Side-chain replacements in a minibinder against a DUF3846 protein

The site on this DUF3846 domain-containing protein from Eubacteriales posed a mixed chemical problem. Its strands carried aromatic rings among polar groups, and its loops carried several carboxylates. A binder had to cover the nonpolar surface while accommodating groups that would otherwise be solvated by water.

Target sequence: MDNLAIHFLNGDEQLVTQEAVNKLIFNIRNNQISNAWLALDEYGEEDFLSVDIANRWVALAFNTWDENGIAHMYQPINPKYEDSQEDAPVNIGSQTPVLKRNAIDNLDLAAECVLHFAKTGELYPNLKWEEAE

Starting binder, a helical design of 85 residues: MSKEEVEKVIEQLKNAYDYARKTGDLAPVIMIIFRVLREGGLGSEEYREKLLEISDLADNGNYEEAYKKLEELLEKAEKELRAKA

The predicted pose of the binder on its target:
């Protein structure tokens, strides 16, 4: 059984297991989940990676809190749409539009990003990440 | 708590609320607010019950009511925190 870096996945006080991560990955690859969030701390009360899935697109956002309590959000750059100003057909939290530039239109790639974070606690290194405005 | 510590807690609550409004990610932000309130000495059962109610509203798609109740709760928290300074 592989070790995981995350200790929280989209729910109350349950031990995060490889099986739970595998189910999330399956749901991403099959366009089956609307949102999730993953954190390195046990209670999901600190930095977290959010995952929103809609219309075969995925929005990933890594959210951090600086020493003054100000949130910083980092999103991947999708190389196919780096110069695009078009909204992707997926929203953060069902409300906030995301540009195609900052969303993933390849479900398997999105699943790889989430699995990497779950196992290592780090953002997927084969994409560039930028701070959202 | 010192006055500086109280003001830091209030700023963290405001920033968490502003983040939820900006992103629509209310559920994880409620968990962050739990932590911040607890660290500020407002981890009472009353606050926990109200945050759980807000979470349930958001889970059922009642976002506007959830935000209204959260704003009211945070205004109450701000007043209580300043009274302790």
């Amino acid at each position: 059984m592989d070790n995981l870096a995350i200790h929280f996945l989209n729910g109350d006080e349950q031990l995060v297991t490889q099986e739970a991560v595998n189910k999330l990955i399956f749901n991403i690859r099959n366009n089956q989940i609307s949102n999730a969030w993953l954190a390195l701390d046990e209670y999901g009360e600190e930095d977290f990676l959010s995952v929103d899935i809609a219309n075969r697109w995925v929005a990933l956002a890594f959210n951090t809190w600086d020493e003054n309590g100000i949130a910083h959000m980092y999103q991947p750059i999708n190389p196919k749409y780096e110069d695009s100003q078009e909204d992707a057909p997926v929203n953060i939290g069902s409300q906030t539009p995301v540009l195609k530039r900052n969303a993933i239109d390849n479900l398997d790639l999105a699943a790889e990003c989430v699995l990497h974070f779950a196992k290592t606690g780090e953002l997927y290194p084969n994409l560039k990440w930028e701070e959202a405005e | 708590m010192s006055k500086e510590e109280v003001e830091k807690v209030i700023e963290q609550l405001k920033n968490a609320y502003d983040y939820a409004r900006k992103t629509g990610d209310l559920a994880p932000v409620i968990m962050i607010i739990f932590r911040v309130l607890r660290e500020g000495g407002l981890g009472s059962e009353e606050y926990r019950e109200k945050l759980l109610e807000i979470s349930d509203l958001a889970d059922n798609g009642n976002y506007e009511e959830a935000y209204k109740k959260l704003e009211e709760l945070l205004e109450k928290a701000e007043k209580e925190l300043r009274a302790k300074a």

All structures and binding changes described here were predicted computationally, not observed in experiments. Each mutant was compared with the parent, meaning the best design up to that point.

With Tyr19→Asn and Tyr63→Ile in place in the binder, predicted binding fell sharply. Tyr19, on helix 1, had lain against target Phe48, Asn63, Trp65 and Ala71 and hydrogen-bonded to Asn63, whereas Tyr63, on helix 4, had only grazed target Ser94. The mutant could not be placed reliably on the target. Loss of the ring at position 19 was the likelier cause, although the two replacements were not separated. Neither was kept.

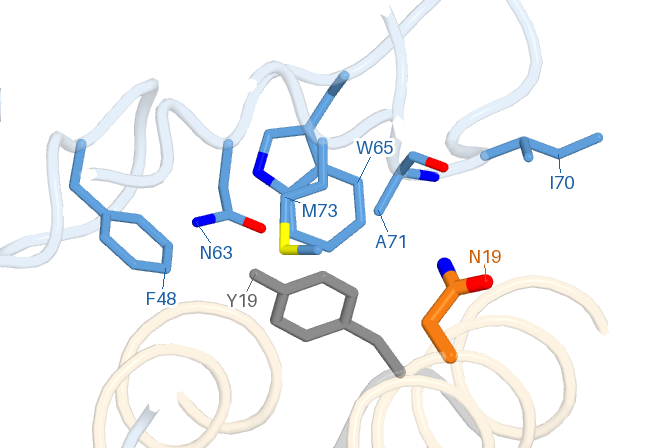
Tyr19→Asn near target Phe48, Asn63, Trp65 and Ala71, with the old side chain gray, the new one orange and target residues blue. The close-ups each come from a single predicted structure, whose polar contacts are dashed; some don't hold up in repeat predictions, and the text doesn't count them.

Swapping in Arg35→Lys left a weaker predicted binder, and the parent stayed. Arg35, on helix 2, had rested on target Glu45 and hydrogen-bonded to its backbone. Lysine preserved the charge, so the reach or hydrogen bonding of arginine may have mattered in this background, but the mutant's binding geometry was too uncertain to tell.

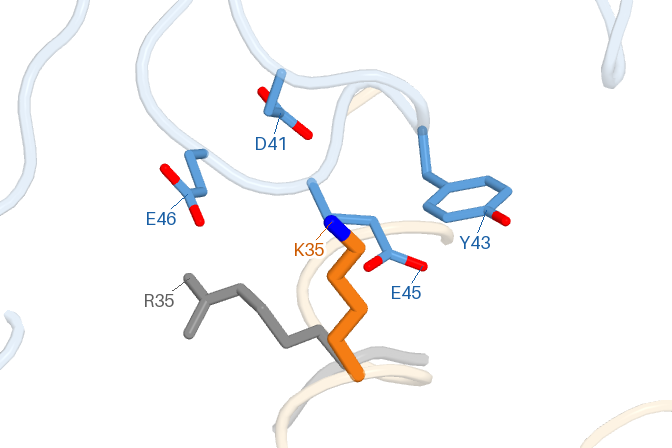
Arg35→Lys, with the mutant laid onto the parent's pose, near target Tyr43, Glu45 and Glu46.

Glu11→Thr with Tyr19→Phe was expected to leave binding about unchanged. Phe19 still met target Asn63, Trp65 and Ala71, but lost the hydrogen bond and the Phe48 contact. On the same helix, Thr11 gave up only a marginal contact with target Asn68. The ring at position 19 therefore seemed more important than its hydroxyl. The pair was not carried forward.

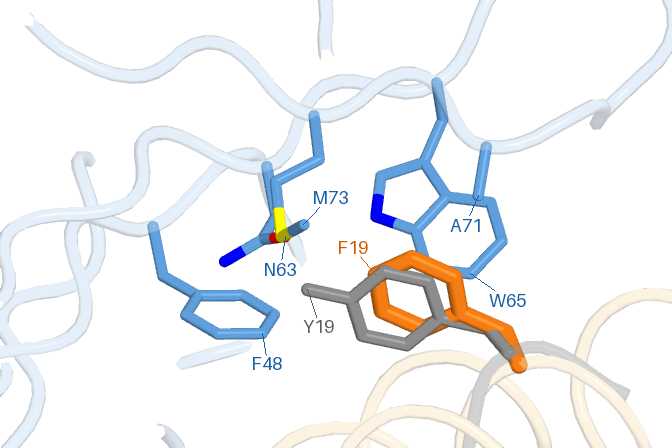
Tyr19→Phe among target Phe48, Asn63, Trp65 and Ala71.

With Ile32→Arg and Arg35→Lys together, computed binding rose greatly, and this mutant became the parent. Ile32, on helix 2, had touched target Glu45, Phe48 and Trp65. Arg32 retained the Trp65 contact and formed a salt bridge to target Glu46, while Lys35 lay along both glutamates and also paired with Glu46. Since Lys35 alone had been unfavorable, the change at position 32 made the difference in this background, plausibly by bringing another positive charge to the acidic loop.

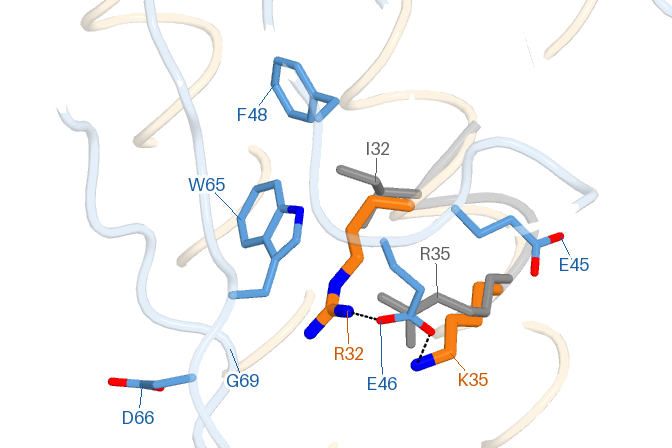
Ile32→Arg and Arg35→Lys beside target Glu45, Glu46, Phe48 and Trp65.

Introducing Asn15→Ser and Tyr19→Thr gave a weaker modelled binder, which was set aside. Ser15, on helix 1, stayed against target Ile70 and hydrogen-bonded to the target backbone at Ala71 instead of Asn68. Thr19 reached only Ala71, losing target Phe48, Asn63 and Trp65. A small side chain at position 19 probably covered too little of the aromatic patch, though Ser15 may have contributed.

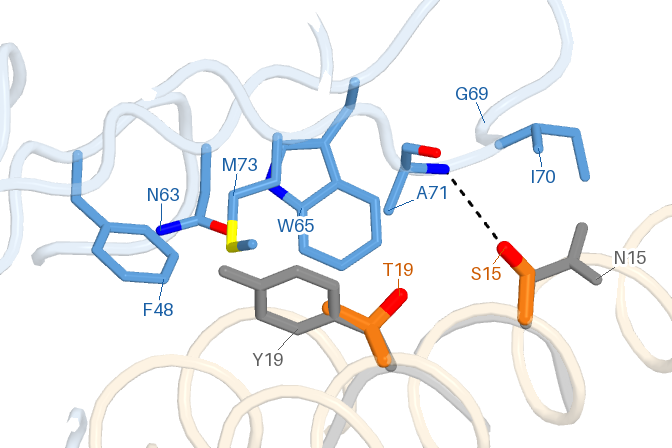
Asn15→Ser and Tyr19→Thr near target Phe48, Trp65, Ile70 and Ala71.

The prediction for Gly24→Ile with Pro28→Ile was much weaker binding, and both were dropped. In the binder's loop, the Gly24 backbone had hydrogen-bonded to target Gln95 and Thr96, but Ile24 merely leaned on Gln95. Ile28, on helix 2, touched target Trp37 and Phe48 as proline had, while binder Tyr19 lost Phe48 and Met31 lost Trp37. Glycine and proline have unusual backbone preferences, so either replacement could have distorted the turn into helix 2.

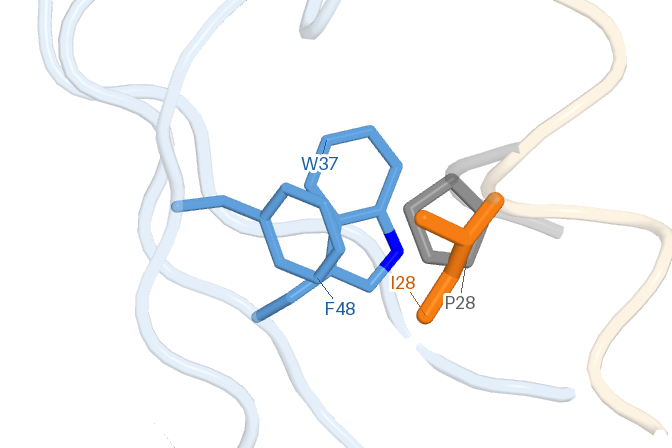
Pro28→Ile beside target Trp37 and Phe48.

With Gln12→Trp and Tyr67→Ile in place, predicted binding fell, and the parent was retained. Gln12, on helix 1, had skimmed target residues 67 to 69. Trp12 settled on target Asn68 and Gly69 and hydrogen-bonded to the Asn68 backbone. On binder helix 4, Ile67 lost a faint contact with target Gln95. These contacts did not explain the decline.

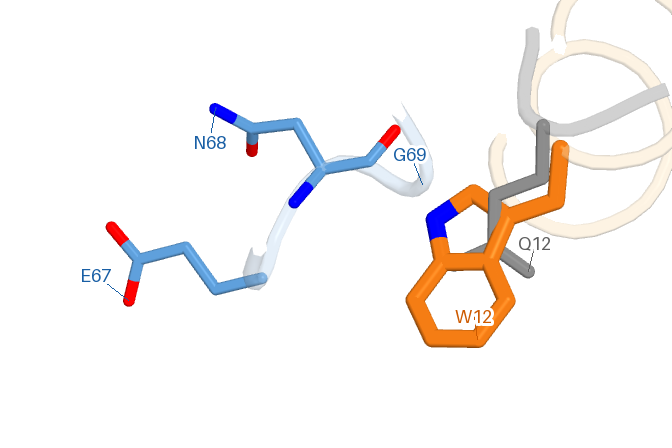
Gln12→Trp near target Glu67, Asn68 and Gly69.

Swapping in Asp25→Leu produced a far stronger predicted binder and a new parent. In the binder's loop, Asp25 had hydrogen-bonded to target Ser50, and in the starting design it had sat close to the like charge of target Asp52. Leucine nestled against target Phe48, Ser50 and Ile92. Nearby, binder Thr23 gained contact with target Met73, and Tyr19 regained its hydrogen bond to target Asn63 while losing Phe48. The gain likely came from exchanging a carboxylate, costly to bury near another acid, for a hydrophobic group of similar size.

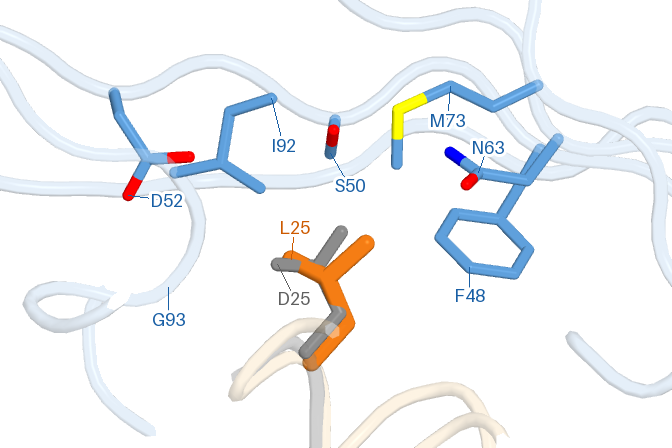
Asp25→Leu among target Phe48, Ser50, Asp52 and Ile92.

Lys22→His was expected to make little difference to binding and was not adopted. At the end of helix 1, histidine kept the backbone hydrogen bond to target Thr96 but lost lysine's bonds to target Gln95 and Glu133. Those two apparently added little.

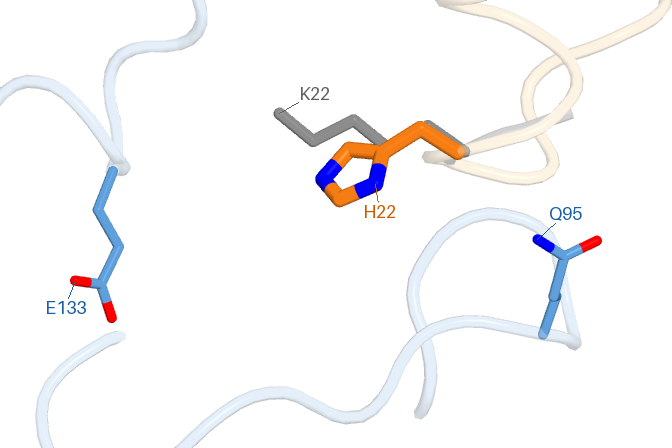
Lys22→His near target Gln95 and Glu133.

With Gln12→Met in place, computed binding stayed level, so the parent stood. Methionine turned a glancing approach into steady contact with target Gly69, but presumably buried too little surface to matter.

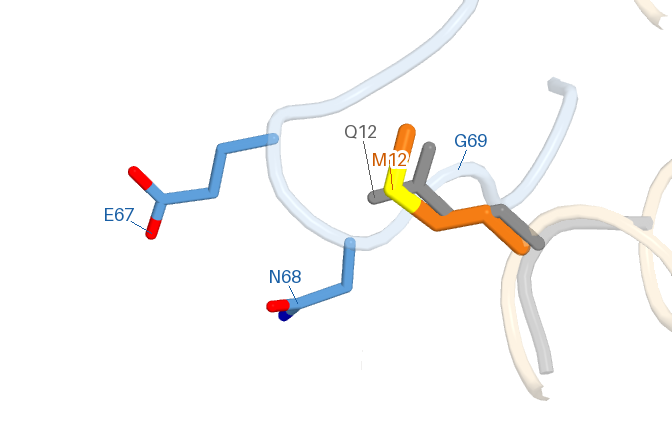
Gln12→Met near target Glu67, Asn68 and Gly69.

Introducing Arg38→Leu left a weaker modelled binder, and arginine was retained. Arg38, on helix 2, had formed a salt bridge with target Glu45, whereas leucine made no lasting contact with the target. This single replacement suggested that the charge pair was useful.

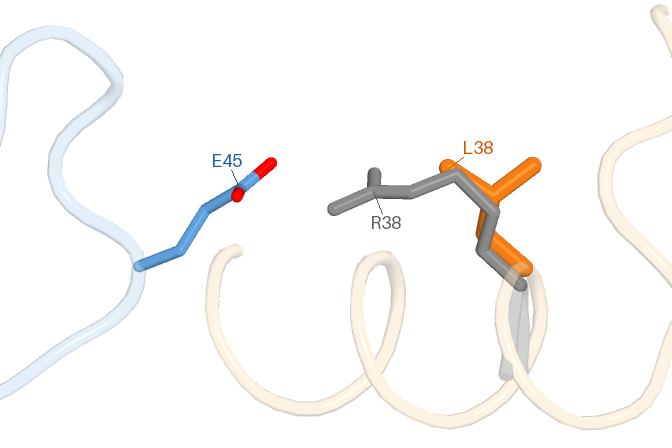
Arg38→Leu beside target Glu45.

The prediction for Arg32→Ala was essentially unchanged binding. Alanine still touched target Trp65, although the salt bridge to target Glu46 disappeared and binder Tyr19 lost its own Trp65 contact. Despite the earlier gain, arginine thus appeared dispensable in this parent, perhaps because Leu25 now helped anchor the interface. With no improvement on offer, Arg32 stayed.

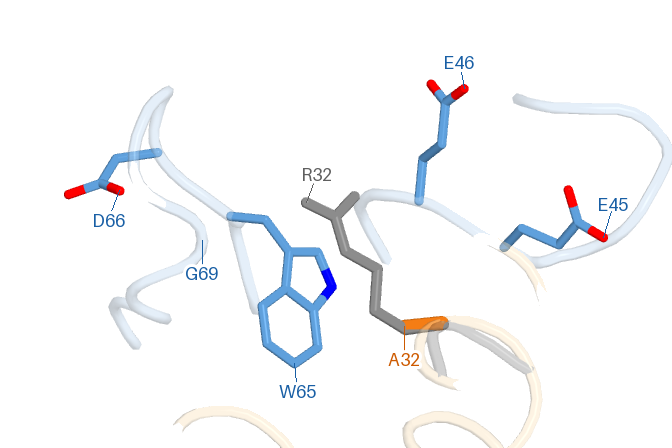
Arg32→Ala near target Glu45, Glu46 and Trp65.

With Asn15→Leu and Arg32→Glu in place, predicted binding fell, and neither was kept. Leu15 sat more firmly on target Gly69 and Ile70 than asparagine had. Glu32 kept target Trp65 but lost the bridge to Glu46. Because alanine had lost that bridge without penalty, repulsion from the acidic loop was a more plausible cause, though an effect of Leu15 could not be excluded.

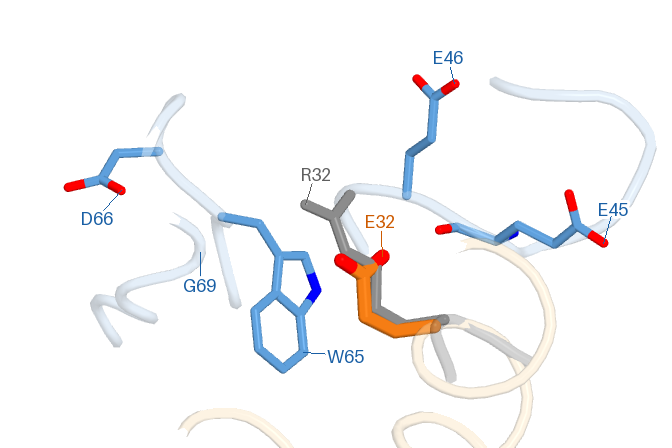
Arg32→Glu near target Glu45, Glu46, Trp65 and Asp66.

Swapping in Ala16→Leu gave an about equally good predicted binder, and the parent remained. Both side chains reached from helix 1 to target Trp65. The larger one found no new partner, and small contact gains at binder Gln12 and Arg32 brought no evident benefit.

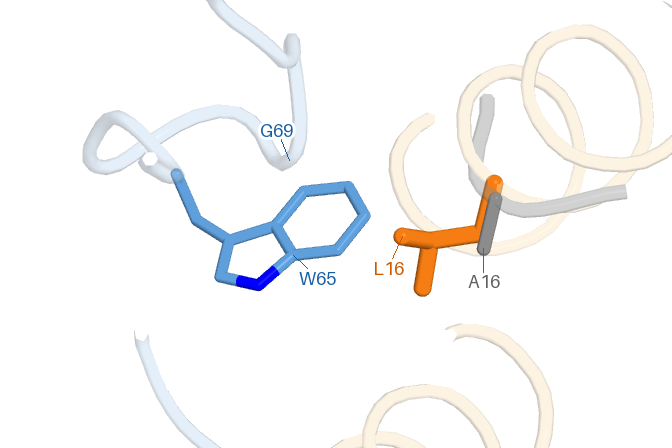
Ala16→Leu beside target Trp65 and Gly69.

Lys35→Tyr was expected to leave binding much as it was and was not taken up. Tyrosine stayed against target Glu45, but the salt bridges from binder positions 35 and 32 to target Glu46 both vanished. Pairing with Glu46 again seemed optional in this parent.

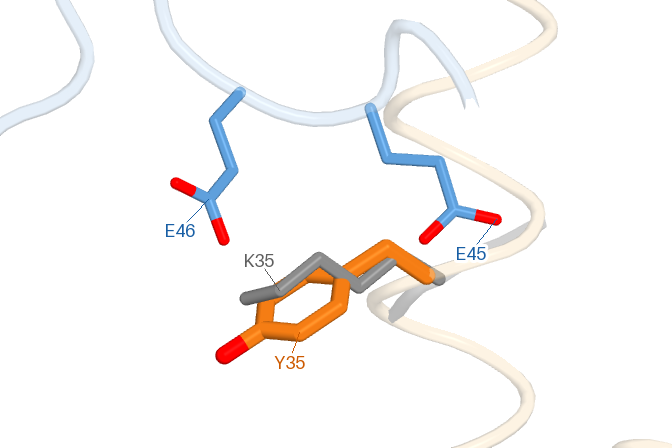
Lys35→Tyr beside target Glu45 and Glu46.

With Ser55→Arg and Asp59→Met in place, computed binding rose, and both were kept. Neither original residue, on helix 3, had made steady contact with the target. Arg55 lay against target Gly11 and hydrogen-bonded to its backbone, while Met59 rested on target Trp37, an aromatic surface suited to a flexible nonpolar side chain. Binder Ala27 gained contact with that ring as Met31 lost it. Recruiting helix 3 probably widened the interface, but neither replacement could be credited alone.

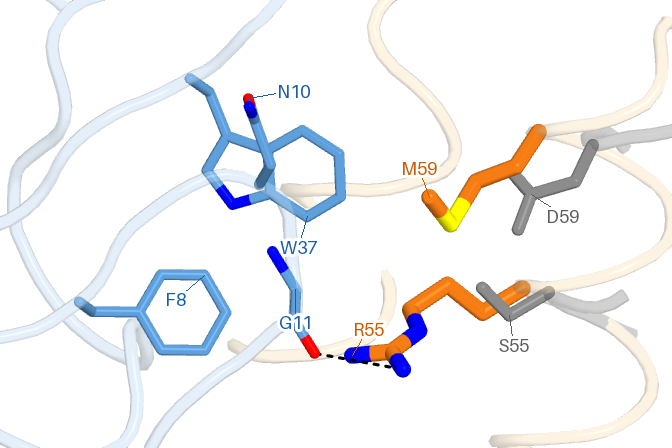
Ser55→Arg and Asp59→Met near target Phe8, Asn10, Gly11 and Trp37.

This last mutant was the best design overall and was predicted, with a confidently modelled interface, to bind far better than the start. It carried Asp25→Leu, Ile32→Arg, Arg35→Lys, Ser55→Arg and Asp59→Met.

Final sequence: MSKEEVEKVIEQLKNAYDYARKTGLLAPVIMRIFKVLREGGLGSEEYREKLLEIRDLAMNGNYEEAYKKLEELLEKAEKELRAKA

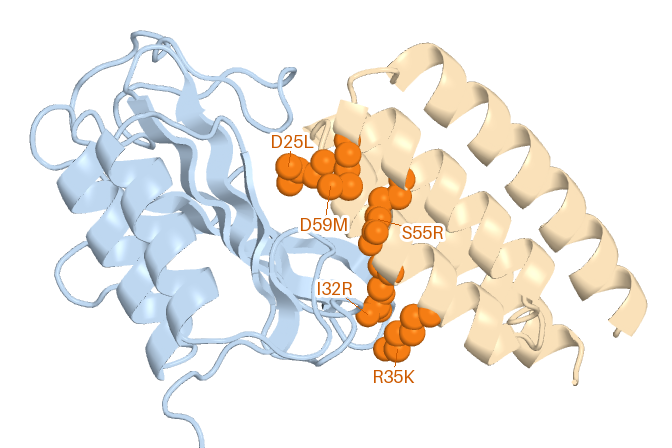
The final complex, with the target pale blue, the binder pale orange and side chains that differ from the start as orange spheres.

Taken together, the predictions favored nonpolar cover for the target's strands. The clearest preference was for leucine over aspartate at binder position 25, against target Phe48 and Ile92. They also favored an aromatic ring at position 19 over target Trp65 and Ala71, the native pair Gly24 and Pro28, and Arg55 together with Met59 to reach target Gly11 and Trp37. Facing the acidic loop, they favored positive charge, most clearly Arg38 against target Glu45. Arg32 and Lys35 helped as a pair, though each later proved replaceable, and positions 12, 16 and 22 tolerated the single replacements tried. The choices to avoid were a carboxylate at position 25, loss of Arg38 and, on the less direct evidence of double mutants, a small polar residue at 19, a carboxylate at 32 and isoleucines at 24 and 28.